# Tuning a minibinder against a helical face of a Methylophaga isomerase

The surface covered by the binder lay mostly along one helix of 5-carboxymethyl-2-hydroxymuconate isomerase from Methylophaga, with a second helix at its edge. It ran from a patch of small and nonpolar side chains to a strongly acidic stretch.

Target sequence: MPHCIVEYSNTLLDRLSPAELLGTVHDVAEDSGLFVPAHIKSRAQGYDLFILDEKISDFIHVTVRLHQGRSVSQKQHLSSEILQAVSELVLGSVSITVEIVEMDSAAYTKQVFEDEAYGD

Starting minibinder, 68 residues: NYSMEGFSPAEQKRRLKIFQAKVEVYRVVHRLKRAIRNGELSKEEEVEARATIVFLYGVADFLQSLTD

Co-folded model of the target and the binder:
Amino acid sequence: MPHCIVEYSNTLLDRLSPAELLGTVHDVAEDSGLFVPAHIKSRAQGYDLFILDEKISDFIHVTVRLHQGRSVSQKQHLSSEILQAVSELVLGSVSITVEIVEMDSAAYTKQVFEDEAYGD
Amino acid sequence: NYSMEGFSPAEQKRRLKIFQAKVEVYRVVHRLKRAIRNGELSKEEEVEARATIVFLYGVADFLQSLTD
């Protein structure tokens, strides 16, 4: 249901693990109480080529795509919590942005195939 | 750019599993830091949590070394 998409400049990797960044964003989404934990899907992508203001060395951009039905206040709180948690992971020159995007629930289709052999 | 280019399918799967293990380690770190920040721990518990965080960063570094 919710998709957490984390994009970052690859020059950031000297000072931040993508595993820590992705895990932090996933955890904030889970802790928000807005979603069933098993429905949260998170992924990360680094970029070698980017342009920012010359005084800004790196970027992190987080997009959370979710179904309609959350209030403006709930979405603002989620984006603020993600921004706060990600800000705590980095020091120095970085642009951090968070975007909450509503999906059209009527146009969203999903199917999950589970592996029953991996109990535990 | 998250790239597995140049690795065999088996090695790509191994690297993804190691990445996912690192994620779980960092999630525990995040939760401990949050508990400290929110005042949810006694003074003694906070000392132990901070020591545990340091240890867990070491575990994450070890996991990283498996794909370096």

All structures here were computed, and every change in binding was predicted rather than measured.

The binder's first helix made most of the starting contacts. Its Phe19, Lys22, Val23 and Tyr26 gathered around target Ala19, while its Arg27, His30, Arg31, Arg34 and Arg37 faced the target's Asp27, Glu30, Asp31 and Glu88. From the binder's second helix, Tyr57 hydrogen-bonded to target Glu20. A script chose the swaps, and each design was compared with the parent sequence, meaning the best one up to that point. Swaps always refer to binder positions.

## 1. V23Y and R37M

The V23Y, R37M mutant had greatly diminished predicted binding. In the parent, Val23 rested against target Ala19 and Arg37 formed a salt bridge with target Glu88, but the mutant could not be placed reliably on the target. Crowding by the tyrosine or loss of the charge could have been responsible.

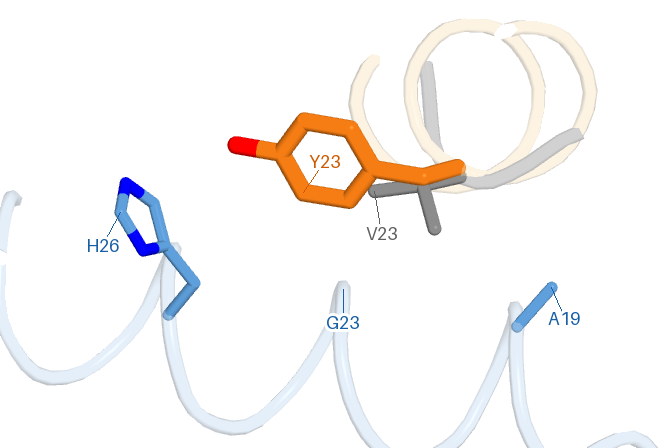
The V23Y swap near target Ala19, Gly23 and His26, with the old side chain gray, the new one orange and target residues blue. Throughout, dashed lines are the polar contacts of just the one model drawn; the text goes by what most predictions agree on, which may be fewer bonds.

## 2. Y26N

Against the parent sequence, Y26N was predicted to make a far poorer binder. The tyrosine had covered target Ser17, Ala19 and Glu20, and without it no convincing complex emerged. Asparagine is polar and much shorter, so it probably could not replace the broad surface of the ring.

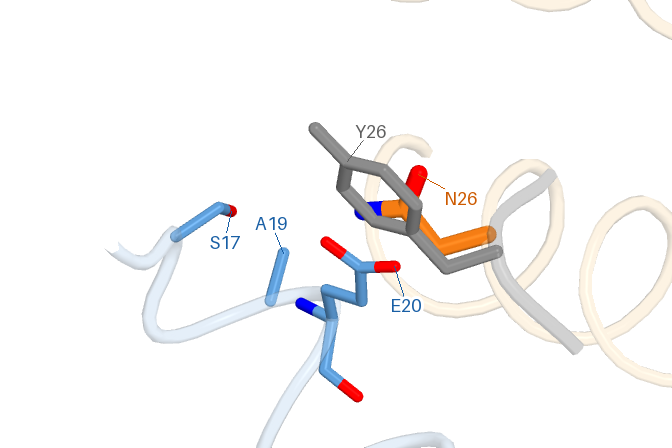
Y26N beside target Ser17, Ala19 and Glu20.

## 3. R27L and R34M

The binder was changed by R27L and R34M, and a severe impairment of modelled binding followed. Binder Arg27 had paired with target Asp27 and Glu30, and binder Arg34 with target Asp31. The variant's position on the target was uncertain. Nonpolar side chains offer carboxylates little in return for displaced water, although the cost could not be assigned to either swap.

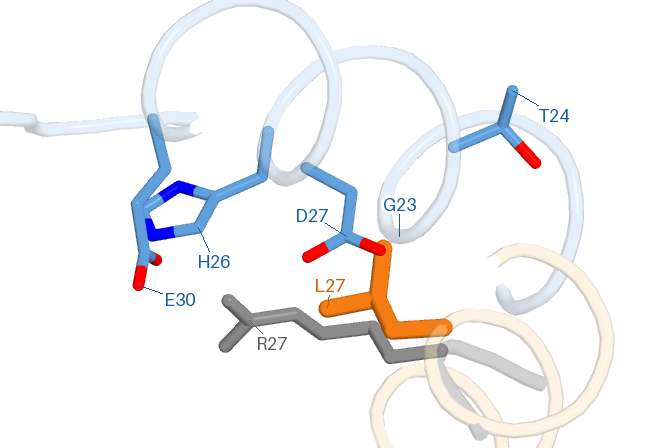
R27L overlaid on the parent's pose, near target Gly23, Asp27 and Glu30.

## 4. V23E and Y57F

Relative to the parent sequence, V23E with Y57F made the computed interaction much weaker. No trustworthy binding mode remained. The first swap put a charge where valine had met the methyl group of target Ala19, and the second removed the hydroxyl that had bonded to target Glu20. Either may have hurt.

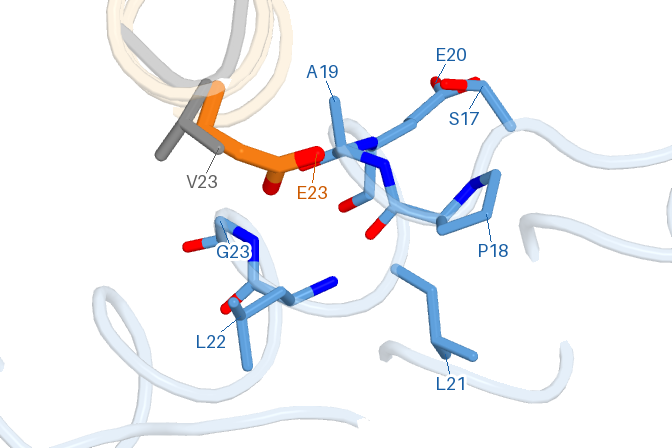
V23E superimposed on the parent's pose, beside target Ser17 through Gly23.

## 5. Y26H and R31Y

With Y26H and R31Y, the binder was expected to hold the target far less tightly. Its Tyr26 had lain over target Ser17, Ala19 and Glu20, and its Arg31 had formed salt bridges with target Asp27 and Glu30. The new complex was too uncertain to interpret, but a smaller ring and a missing charge were both plausible costs.

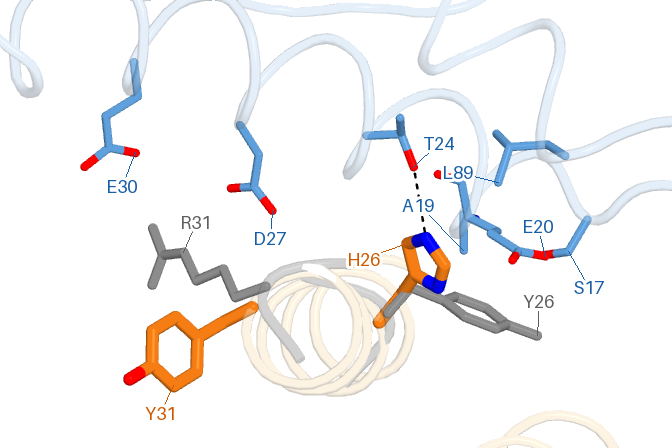
Y26H and R31Y, with target residues including Ala19, Glu20, Asp27 and Glu30.

## 6. R27V and R31Q

The R27V, R31Q variant seemed, in the prediction, to bind much less strongly than the parent sequence. Both arginines had engaged target Asp27 and Glu30, and the variant found no well-defined seat. Glutamine can donate hydrogen bonds, but neither replacement is charged, which probably left this acidic patch poorly matched.

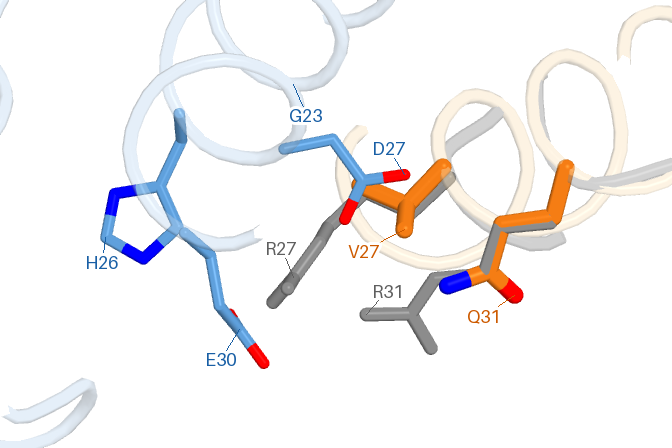
R27V and R31Q laid over the parent's pose, near target Gly23, His26, Asp27 and Glu30.

## 7. R31Y

The single mutant R31Y had diminished predicted binding. Tyrosine could not reproduce the arginine's salt bridges to target Asp27 and Glu30, and the binder's placement became doubtful. The loss was milder than in design 5, suggesting that Y26H had added damage of its own there.

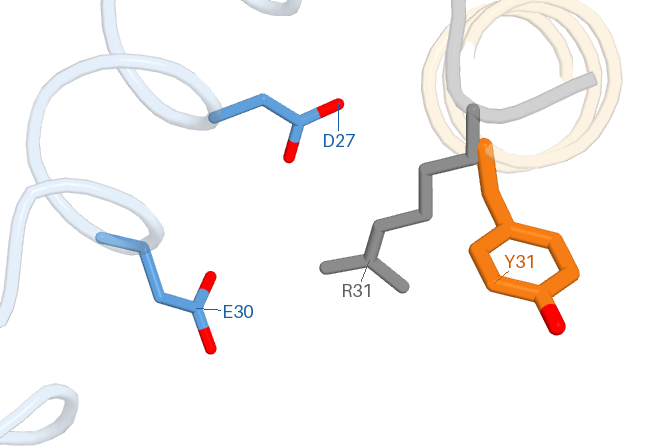
R31Y opposite target Asp27 and Glu30.

## 8. R37K

Compared with the parent sequence, still the starting one, R37K was predicted to give a better binder. Lysine kept the salt bridge that arginine had made with target Glu88, so the contacts did not explain the gain. The swap was carried forward.

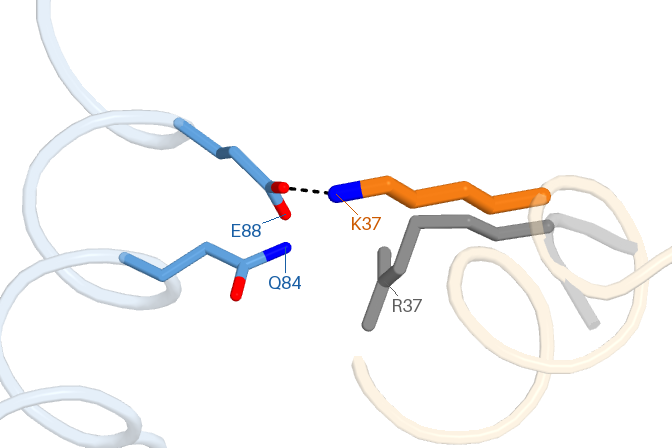
R37K beside target Gln84 and Glu88.

## 9. V23M and R27Y

The swaps V23M and R27Y brought a large impairment in computed binding. The parent's valine had touched target Ala19, and its arginine had lain against target Gly23 while pairing with target Asp27 and Glu30. The variant had no dependable pose, so extra bulk and lost charge remained only candidate causes.

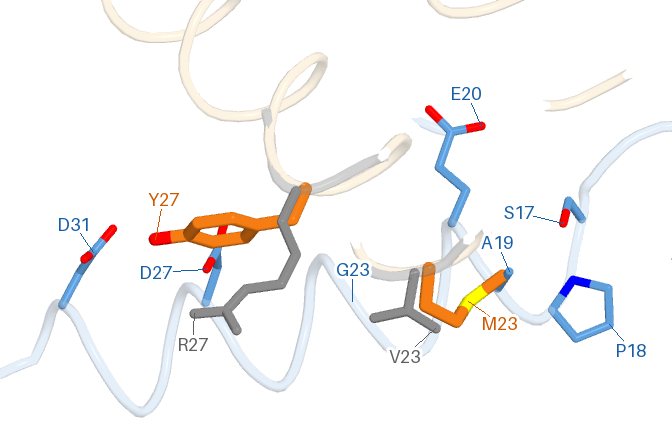
R27Y and V23M overlaid on the parent's pose, near target Ala19, Gly23, Asp27 and Asp31.

## 10. F19M and H30Y

Together, F19M and H30Y made the modelled interaction much weaker than the parent's. Binder Phe19 had spanned target Pro18, Ala19 and Leu22, whereas methionine reached only the alanine. Binder Tyr30 kept the histidine's contact with target Asp27, extended to target Val28 and hydrogen-bonded to target Asp31.

Elsewhere, binder Tyr57 settled against target Glu20, but binder Arg27 left target Gly23 and binder Arg31 lost its salt bridge to target Asp27. The added contacts apparently did not make up for those lost.

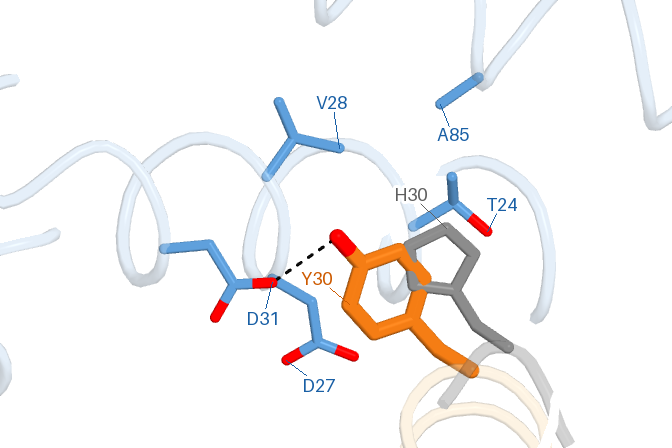
H30Y among target Thr24, Asp27, Val28, Asp31 and Ala85.

## 11. E24R and R27G

With E24R and R27G, the binder was predicted to bind more tightly. Neither glutamate nor arginine at binder position 24 made a persistent target contact, and glycine gave up the old salt bridges to target Asp27 and Glu30, only grazing target Gly23 and Asp27.

However, binder Val23 now reached target Leu22, binder Arg31 met target Asp31, and binder Arg34 gained a salt bridge to target Glu81, although binder Tyr26 left target Ser17. Removing a long side chain may have let the helix reseat, while E24R offset the lost positive charge. Both swaps entered the parent sequence, their separate effects unknown.

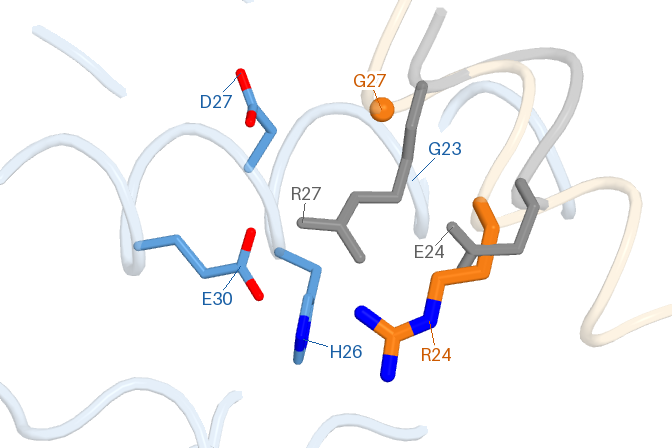
R27G and E24R near target Gly23, His26, Asp27 and Glu30.

## 12. S3N and K22M

The S3N, K22M variant appeared in the model to bind more strongly than its parent. Binder position 3, in a loop, had no lasting target contact before or after, and methionine leaned on target Ala19 as lysine had. An uncharged side chain may have suited that alanine better, but the contacts gave no clear explanation. Both swaps were kept.

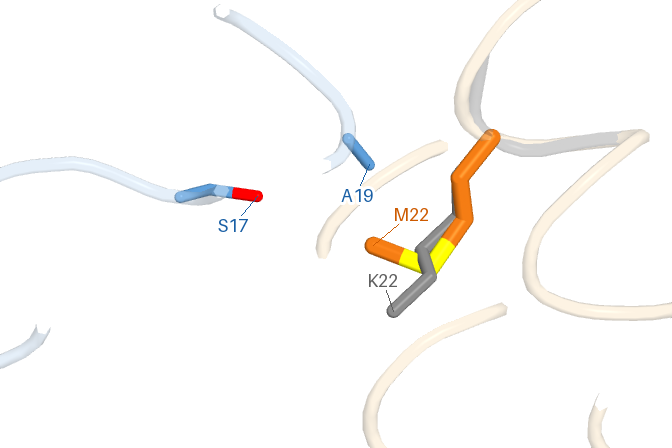
K22M next to target Ser17 and Ala19.

## 13. V23Y and Y26R

In the V23Y, Y26R mutant, predicted binding was sharply diminished. By now binder Val23 nestled among target Ala19, Leu22 and Gly23, with binder Tyr26 over target Ala19 and Glu20. The mutant could not be positioned with any certainty. Whatever attraction arginine offered target Glu20 was presumably outweighed by losing the ring, crowding the valine's site, or both.

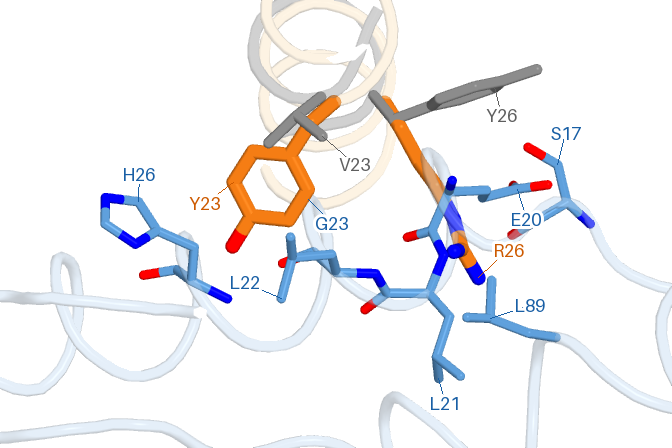
V23Y and Y26R superimposed on the parent's pose, near target Glu20, Leu22, Gly23 and His26.

## 14. R31Q and K37I

Against the parent sequence, R31Q with K37I was expected to leave a much poorer binder. Glutamine still touched and hydrogen-bonded to target Asp27, but the arginine's salt bridges to target Asp27 and Asp31 were gone. Isoleucine merely brushed target Glu88, the lysine's former partner, and binder His30 lost contact with target Val28. A neutral hydrogen bond seemed insufficient to replace the combined charge pairing.

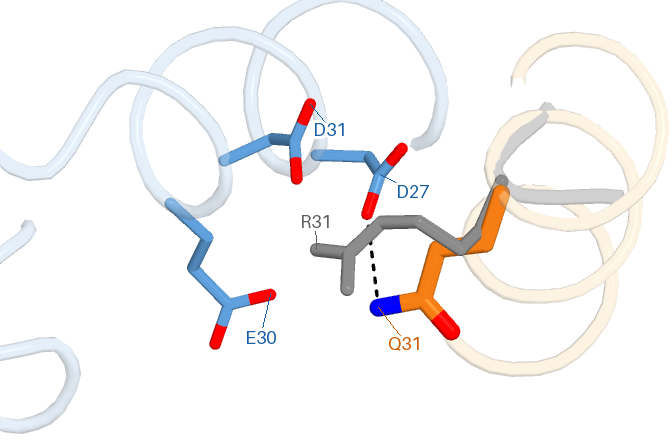
R31Q facing target Asp27, Glu30 and Asp31.

## 15. M22Q and G27R

Changing the binder by M22Q and G27R impaired computed binding. Glutamine scarcely reached target Ala19, where methionine had rested. The restored arginine regained its salt bridges to target Asp27 and Glu30, and binder Tyr26, Arg31 and Tyr57 added contacts with target Ser17, Glu30 and Glu20, respectively.

In exchange, binder Val23 withdrew from target Leu22 and Gly23, and binder Arg24 lost the salt bridge to target Glu30 that it made in the parent. Close seating may have mattered more than the recovered ion pairs, though M22Q could also have caused the loss.

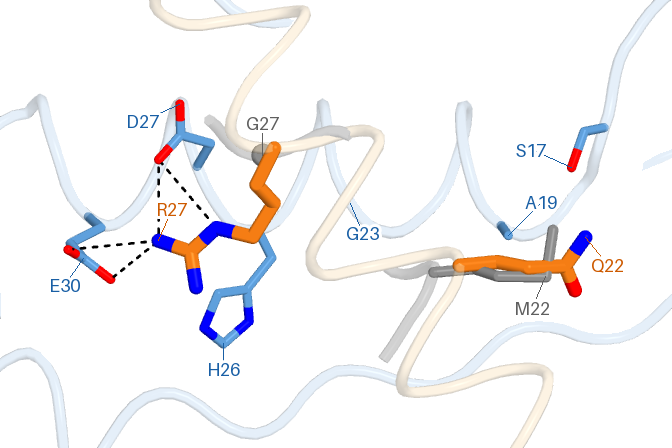
G27R and M22Q near target Ala19, Gly23, Asp27 and Glu30.

## 16. F19W and R24S

Relative to the parent sequence, F19W with R24S made the predicted interaction weaker. The phenylalanine had covered target Pro18, Ala19 and Leu22, while the arginine had hydrogen-bonded to target His26 and paired with target Glu30. Neither replacement engaged the target consistently, and binder Val23 slipped off target Gly23. The larger indole perhaps could not fit where the phenyl ring had.

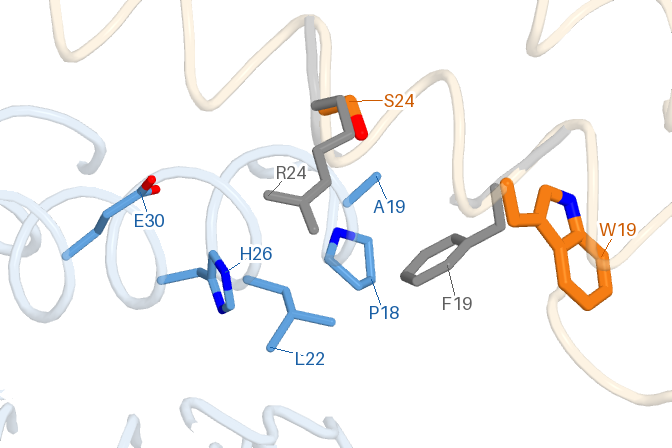
F19W and R24S with target Pro18, Ala19, Leu22, His26 and Glu30.

## 17. M22L and H30N

With M22L and H30N, the binder was modelled as binding far less tightly. Leucine only skimmed target Ala19, the methionine's partner. Binder His30 had fitted against target Thr24, Asp27 and Val28 and hydrogen-bonded to the aspartate, whereas asparagine offered just a hydrogen bond to the threonine. Binder Val23 also lost target Leu22 and Gly23, and binder Arg24 its salt bridge to target Glu30, suggesting a disturbance along the helix.

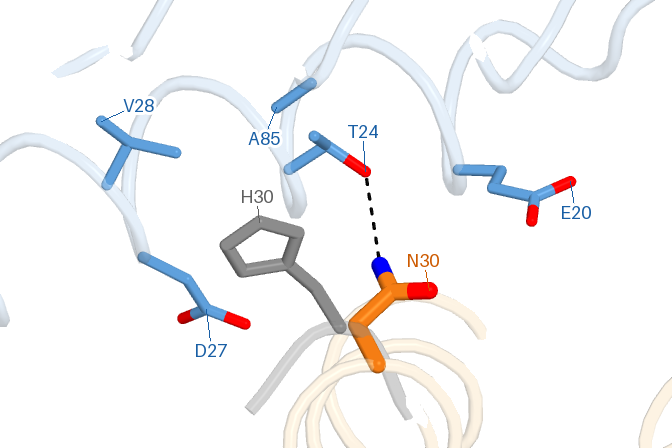
H30N near target Thr24, Asp27 and Val28.

## 18. V23M

The V23M variant seemed, by computation, to bind far less strongly than the parent sequence. Valine had sat against target Ala19, Leu22 and Gly23, and methionine yielded no credible complex. Since both are nonpolar, shape was the likely problem: a short, branched side chain could fit close to the target helix where a longer one might hold the binder away.

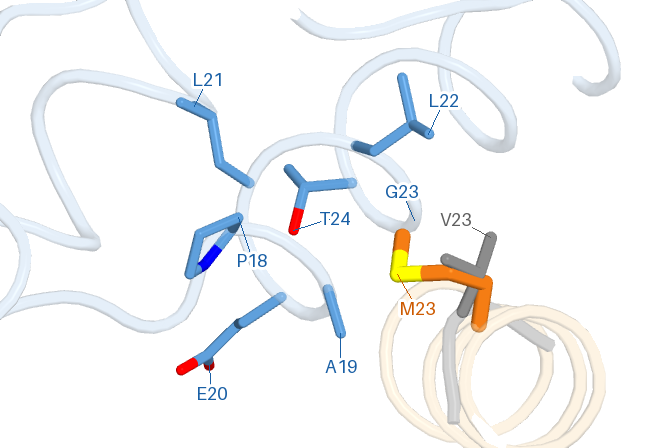
V23M laid over the parent's pose, beside target Pro18 through Thr24.

## The best design and what the target wants

Design 12 was the best overall. It carried S3N, K22M, E24R, R27G and R37K, had a confidently modelled interface, and was predicted to bind far better than the start.

Final sequence: NYNMEGFSPAEQKRRLKIFQAMVRVYGVVHRLKRAIKNGELSKEEEVEARATIVFLYGVADFLQSLTD

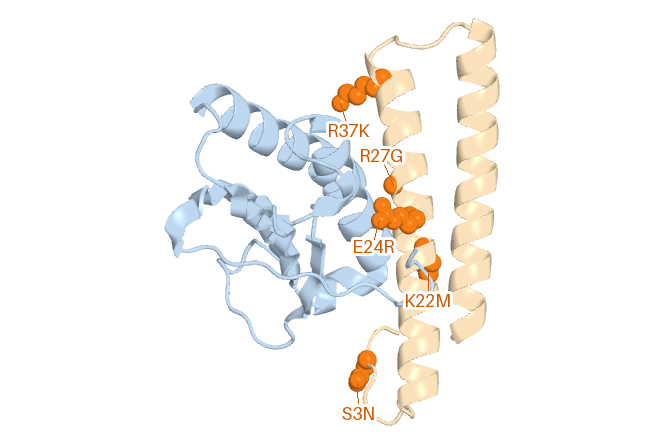
The whole final complex, with the target pale blue, the binder pale orange and side chains that differ from the start as orange spheres.

Around target Pro18 to Gly23, the predictions favored a closely fitted, largely nonpolar surface made of binder Phe19, Met22, Val23 and Tyr26. Single swaps supported the compact valine and the aromatic tyrosine, while the evidence for the other two came from pairs. Binder Tyr57 supplied a hydroxyl to target Glu20, but was never varied alone.

Along the acidic stretch, they favored positive charge: binder Arg24 for target Glu30, binder Arg31 for target Asp27 and Asp31, binder Arg34 for target Asp31 and Glu81, and lysine rather than arginine at binder position 37 for target Glu88. In between, binder His30 combined ring contact with a hydrogen bond, and glycine at binder position 27 was favored in company with Arg24, despite the salt bridges it gave up.

The predictions argued against enlarging binder Val23, replacing binder Tyr26 with a small polar residue, or neutralizing binder Arg31. Less directly, through paired swaps, they also argued against replacing binder Phe19 or His30 and against removing the binder's positive charges at positions 24, 34 and 37.